Mutating a minibinder against a Streptomyces AraC family ligand binding domain

The target is an AraC family ligand binding domain-containing protein from Streptomyces.

Target sequence: MTAVPADPSPPPGQMIVGRFDQMPPYAVNRPRGADSWLFTWTTGGAGLLRQGAARARANPGDLVVLGPGVPQHYAVAPGAGHWAFWWAHCQPRASWTAWLRPYETGDRLYALPAALDGIRVRADAAFRRILADARWTG

Starting binder sequence: MEEEVDFSEVDWVETPRGRFFIDNGNAYFVDEDGRVYYVRRIAPRDIHRYLHLLPEYYFERYFRR

Every structure here is a prediction, and every statement about binding is inferred from those structures, with nothing measured.

Candidate 1. What does Asp11→Phe do in a loop of the binder? Result: predicted binding is much weaker. Asp11 lies against target Arg30, and with phenylalanine there the binder no longer has a reliable modelled position on the target. A small acidic side chain plausibly suits a neighboring arginine better than a bulky, uncharged ring does. The starting design remains the current lead.

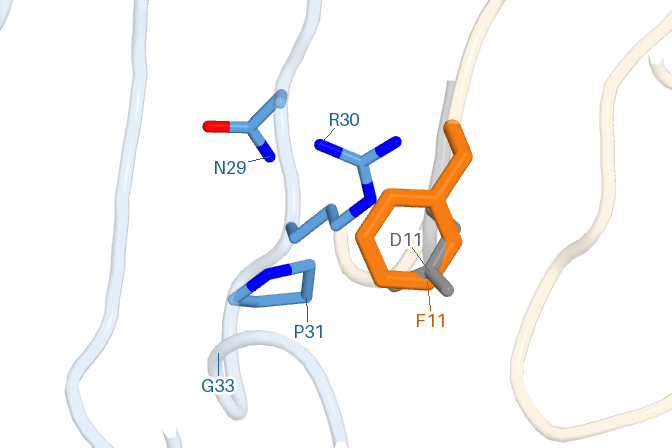
Asp11→Phe, laid onto the earlier design's pose near target Asn29, Arg30 and Pro31, with the old side chain gray, the new one orange and target residues blue. Throughout, dashed lines are the polar contacts of just the one model drawn; the text follows the consensus of the predictions, so the two can differ.

Candidate 2. How does Ser8→Val fare, a little earlier in the binder's chain? Result: it is expected to hurt badly. Ser8, a loop residue, only grazes target Pro31, yet the valine variant cannot be placed with confidence. So faint a contact does not explain the loss, though a branched, nonpolar side chain might disturb the loop's shape. Serine stays.

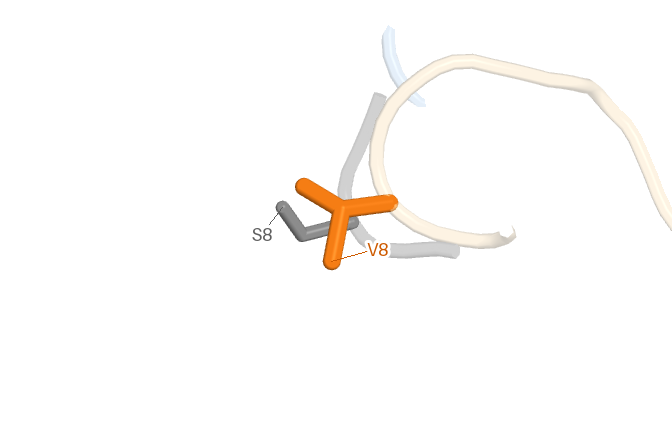
Ser8→Val, with no target residue close enough to be drawn.

Candidate 3. What happens with Arg49→Tyr, in the binder's first helix? Result: predicted binding is stronger. Arg49 rests on target Ile16, while tyrosine keeps that contact and also reaches target Pro10 and His89. The pose shifts, binder Trp12 meets target Val28, and binder His52 gains a hydrogen bond to target His89. An uncharged ring is probably a better partner than a positive charge for this largely nonpolar patch. This candidate becomes the current lead.

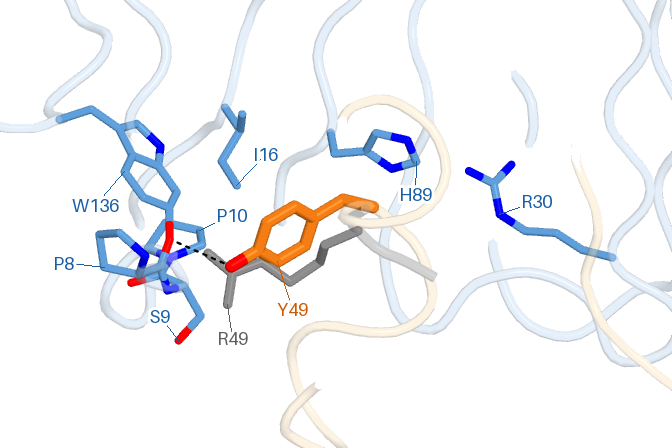
Arg49→Tyr, with target residues including Pro10, Ile16 and His89.

Candidate 4. Does Arg40→Phe, in the binder's fourth strand, change anything? Result: predicted binding is about the same. Arg40 forms a salt bridge with target Asp7, and phenylalanine gives that up for a nonpolar contact with target Val4. Either the two interactions are of similar value, or neither matters much so near the start of the target's chain. The current lead keeps its arginine.

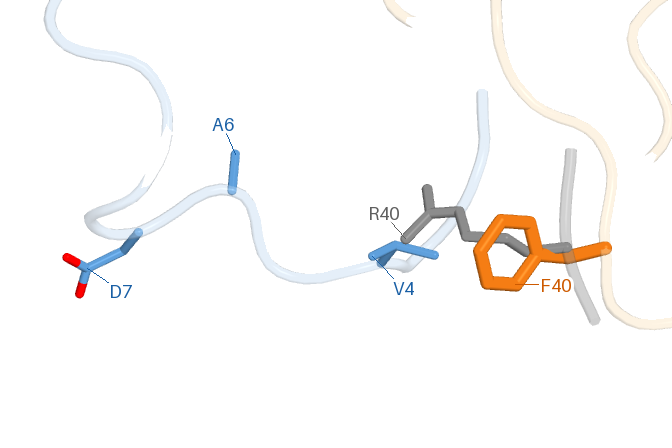
Arg40→Phe, with target Val4, Ala6 and Asp7.

Candidate 5. What if the binder's new tyrosine is replaced, with Tyr49→Ile? Result: the mutation is expected neither to help nor to hurt. Of the tyrosine's partners on the target, Pro10, Ile16 and His89, isoleucine retains only Ile16. That suggests the ring itself is dispensable, and that what counts is an uncharged, hydrophobic side chain against target Ile16. Tyrosine stays in the current lead.

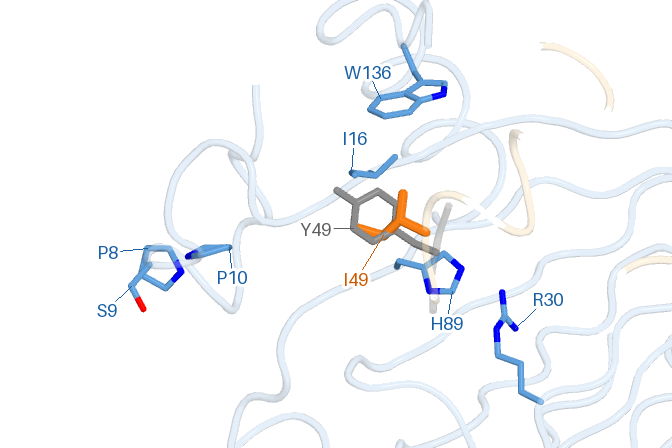
Tyr49→Ile, with target residues including Pro10, Ile16 and His89.

Candidate 6. What comes of Leu53→Phe, one turn further along the binder's helix? Result: predicted binding is essentially unchanged. Leu53 has no consistent partner in the current lead, whereas phenylalanine lies against target Ile16 and Trp87. These look like suitable neighbors for a ring, so the contacts do not explain the lack of benefit. The mutation is not carried forward.

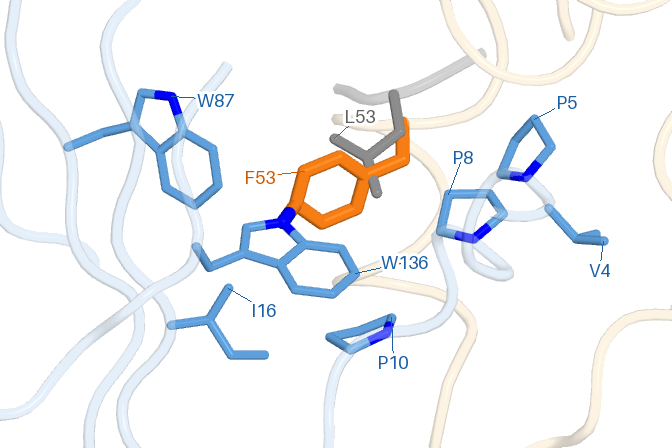
Leu53→Phe, with target residues including Ile16 and Trp87.

Candidate 7. How does the same binder helix respond to His48→Asp? Result: the mutation is expected to help. His48 touches target Ala34, Asp35, Ser36 and His89, hydrogen bonds to target Ser36, and uses its backbone to bond to target Arg30. Aspartate keeps the Ser36 bond, adds hydrogen bonds to the backbone of target Asp35 and Ser36, and pairs with target Arg30 through a salt bridge. Binder Asp11 also forms a salt bridge with that arginine, while binder His52 loses a hydrogen bond to it. A carboxylate is a good acceptor for backbone NH groups, and this fit apparently outweighs the nearby negative charge of target Asp35. The current lead now carries Asp48 and Tyr49.

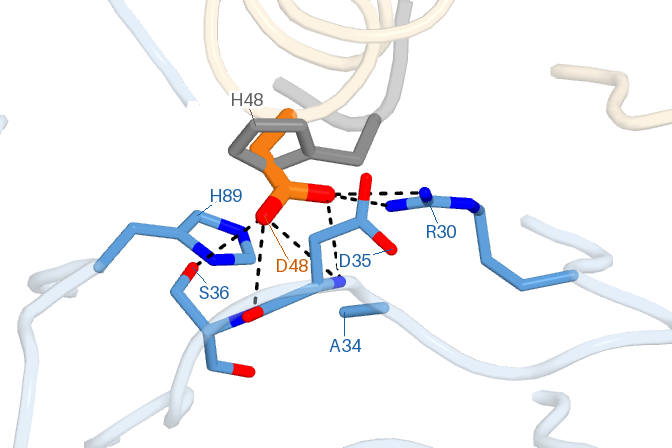
His48→Asp, with target Arg30, Ala34, Asp35, Ser36 and His89.

Candidate 8. What is the effect of His52→Thr, also in the binder's helix? Result: predicted binding stays about level. Like histidine, threonine sits against target Phe20, Trp87 and His89 and hydrogen bonds to His89, and it adds a bond to target Arg30. Nearby, binder Asp48 gains a backbone bond to that arginine but loses contact with target Asp35 and His89, and binder Asp11 loses its salt bridge. The site seems to accept either side chain, since both can pack and hydrogen bond. His52 is retained.

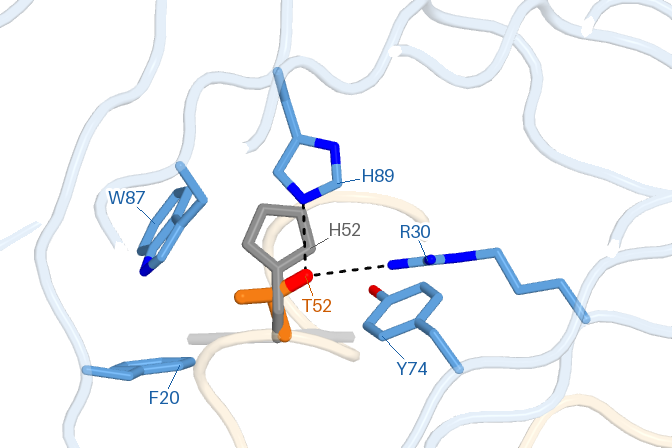
His52→Thr, with target Phe20, Arg30, Tyr74, Trp87 and His89.

Candidate 9. Where does Tyr49→Lys leave the binder? Result: predicted binding is weaker. In the current lead, tyrosine's steady partner is target Ile16, and lysine touches both that residue and target Pro10. Binder Asp48 gains a backbone bond to target Arg30 but loses contact with target His89, and the salt bridge from binder Asp11 disappears. Lysine and arginine both fare worse than tyrosine here, while isoleucine matches it, so the likely fault is a positive charge against a nonpolar surface. The current lead is unchanged.

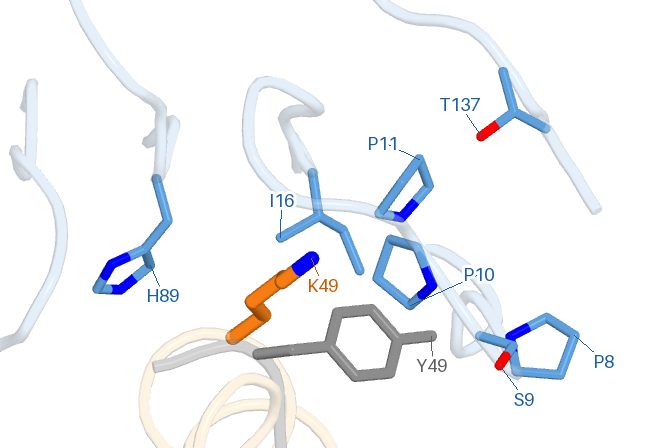
Tyr49→Lys, with target residues including Pro10, Ile16 and His89.

Candidate 10. What does Leu53→Phe do now that the binder carries Asp48? Result: it makes no clear difference to predicted binding. Leucine still lacks a steady partner, and this time phenylalanine reaches only target Trp87. Meanwhile binder Asp48 loses its contact with target Ala34 and its bond to the backbone of target Asp35, though it also escapes that residue's like charge. In neither background does the larger side chain offer a net gain, and leucine stays.

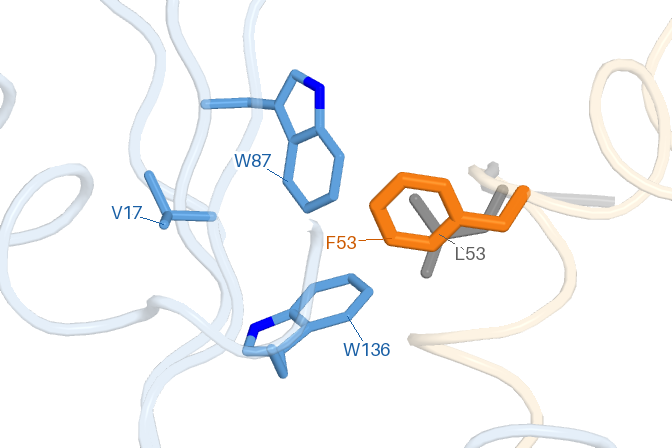
Leu53→Phe, with target Val17, Trp87 and Trp136.

Candidate 11. How about Val13→Glu, in the binder's first strand? Result: the mutation is expected to hurt severely. Val13 nestles against target Tyr26 and Val28, and glutamate leaves the binder without a dependable modelled pose. The valine lies between binder Trp12 and Glu14, whose backbones hydrogen bond to target Asn29 and Ala27. Putting a charge on this hydrophobic contact, and losing a residue that favors strands, probably undermines that pairing. Valine is kept.

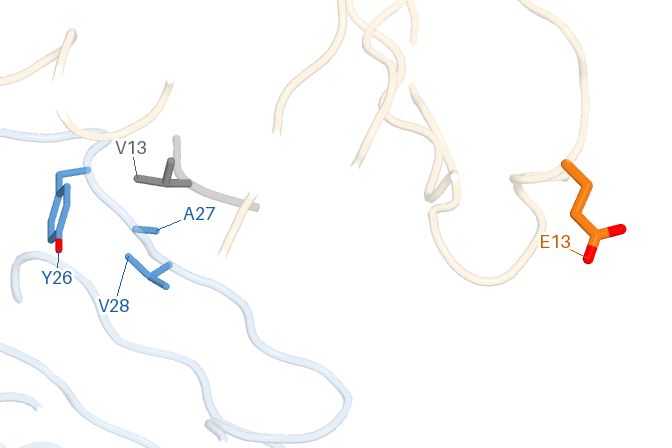
Val13→Glu, laid onto the earlier design's pose, with target Tyr26, Ala27 and Val28.

Candidate 12. What follows from Asp46→His, near the start of the binder's helix? Result: predicted binding holds roughly steady. Asp46 makes no lasting contact, while histidine touches target Val4. Elsewhere, binder Glu9 gains a salt bridge with target Arg32, and binder His52 a hydrogen bond to target Tyr74. Why these additions bring no benefit is unclear from the contacts. The current lead stands.

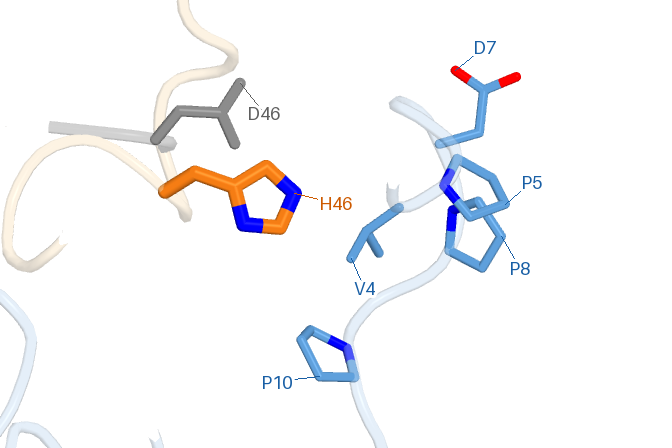
Asp46→His, with target residues including Val4, Asp7 and Pro8.

Candidate 13. How does the binder take a charged side chain in Leu53→Arg? Result: little change is expected in binding. Where leucine has no regular partner, arginine just brushes target Val17, Gly18, Trp87 and Gly138. Binder Asp48 loses its contacts with target Ala34 and Asp35, including the bond to the latter's backbone. With leucine, phenylalanine and arginine all comparable, position 53 probably lies at the rim of the interface, where a charge can stay in water. The mutation is set aside.

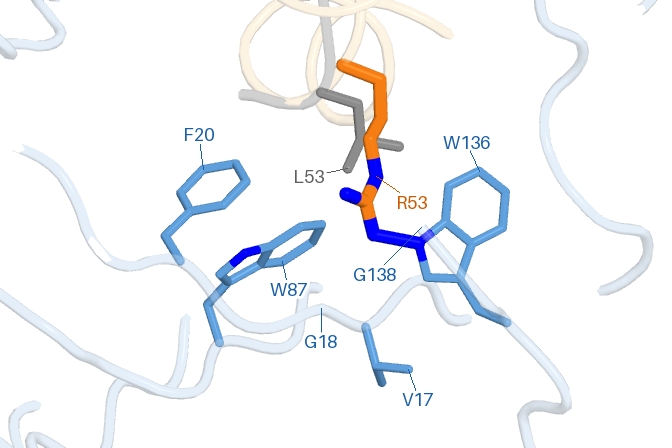
Leu53→Arg, with target residues including Val17, Gly18, Trp87 and Gly138.

Candidate 14. What does removing a charge with Glu9→Gln do to the binder's loop? Result: predicted binding is much as before. Glu9 only skims target Pro31, while glutamine makes a backbone hydrogen bond to target Arg32. Binder Asp48 again loses its packing against target Ala34 and Asp35. The glutamate's charge seems to contribute little in this pose, but with no gain from replacing it, Glu9 remains.

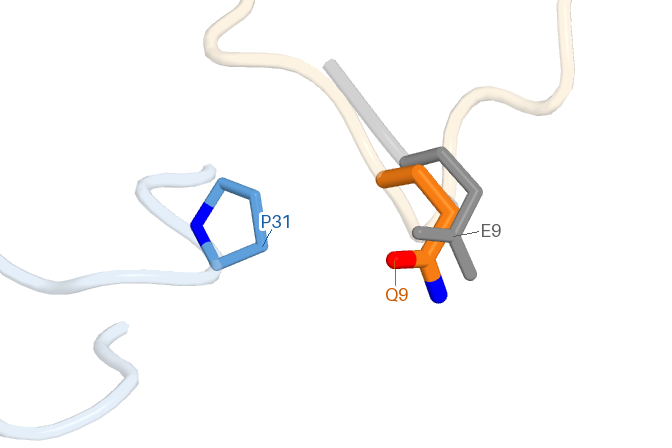
Glu9→Gln, with target Pro31.

Candidate 15. Does Arg45→His, early in the binder's helix, make a difference? Result: the expected effect is negligible. Arg45 has no persistent contact, and histidine comes only into glancing contact with target Asp35. Neither side chain appears to do much work at the interface in this arrangement. The current lead keeps Arg45.

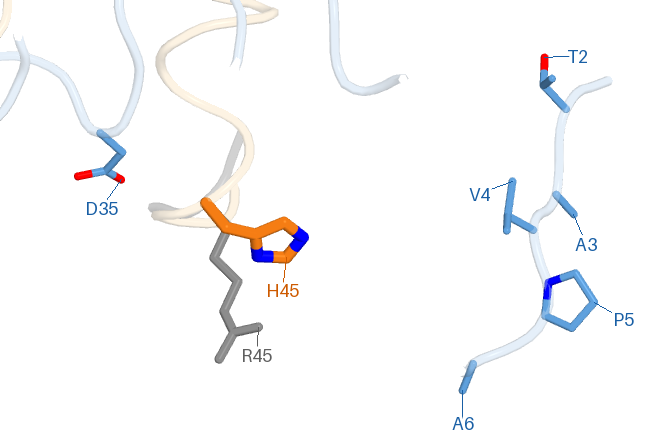
Arg45→His, with target residues including Val4, Ala6 and Asp35.

Candidate 16. What happens when Asp46→Glu lengthens an acidic side chain in the binder's helix? Result: predicted binding is stronger. Aspartate has no steady partner and glutamate merely grazes target Ser9, but the pose shifts. Binder Arg45 now makes a backbone hydrogen bond to target Ser9 and rests on target Pro11, and binder Glu9 forms a salt bridge with target Arg32. Binder Asp11 and Asp48 both lose their salt bridges to target Arg30, and Asp48 is no longer close to the charge of target Asp35. The Glu9 bridge also appears with His46, without benefit, so it is unlikely to be the whole explanation. More plausibly, the gain is indirect, with the start of the helix settling against the target's proline-rich loop. This candidate becomes the current lead.

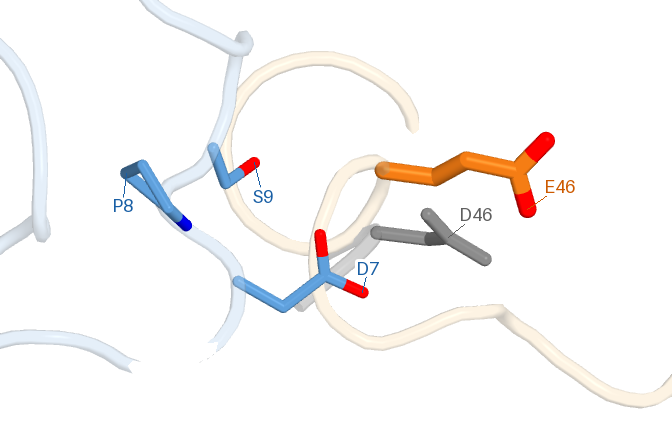
Asp46→Glu, with target Asp7, Pro8 and Ser9.

The best design overall is candidate 16, which carries Asp46→Glu/His48→Asp/Arg49→Tyr. Its predicted binding is much stronger than that of the starting design, and its interface is modelled with confidence.

Final binder sequence: MEEEVDFSEVDWVETPRGRFFIDNGNAYFVDEDGRVYYVRRIAPREIDYYLHLLPEYYFERYFRR

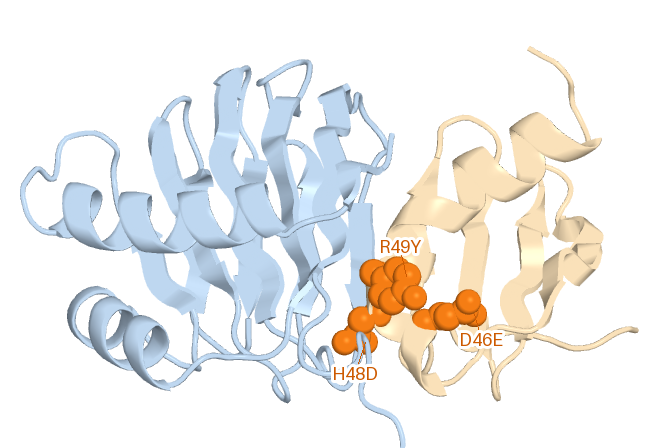
The whole final complex, with the target pale blue, the binder pale orange and the side chains that differ from the start as orange spheres.

What, then, does this target want from a binder? The predictions favor a strand, binder Trp12 to Glu14, that pairs with the backbone of target Ala27 and Asn29, with hydrophobic Val13 against target Tyr26 and Val28. In the loop before it, they favor keeping Ser8 and Asp11, the latter beside target Arg30.

On the binder's helix, they favor aspartate at 48, bonded to the target loop at Asp35 and Ser36. Its salt bridge to target Arg30 is absent from the final design and so seems optional. Position 49 does best with an uncharged, hydrophobic residue such as tyrosine or isoleucine against target Ile16. Position 52 accepts histidine or threonine, each packing among target Phe20, Trp87 and His89 and hydrogen bonding to the last. Glutamate is preferred at 46, probably for how it seats the helix near target Ser9. Binder positions 9, 40, 45 and 53 tolerate the substitutions tried, though only in poses before that last shift.

The predictions argue against valine at binder position 8, a bulky ring at 11, a negative charge at 13 and a positive charge at 49. They also warn against judging a mutation by added contacts alone, since several candidates touch more of the target with no expected gain in binding.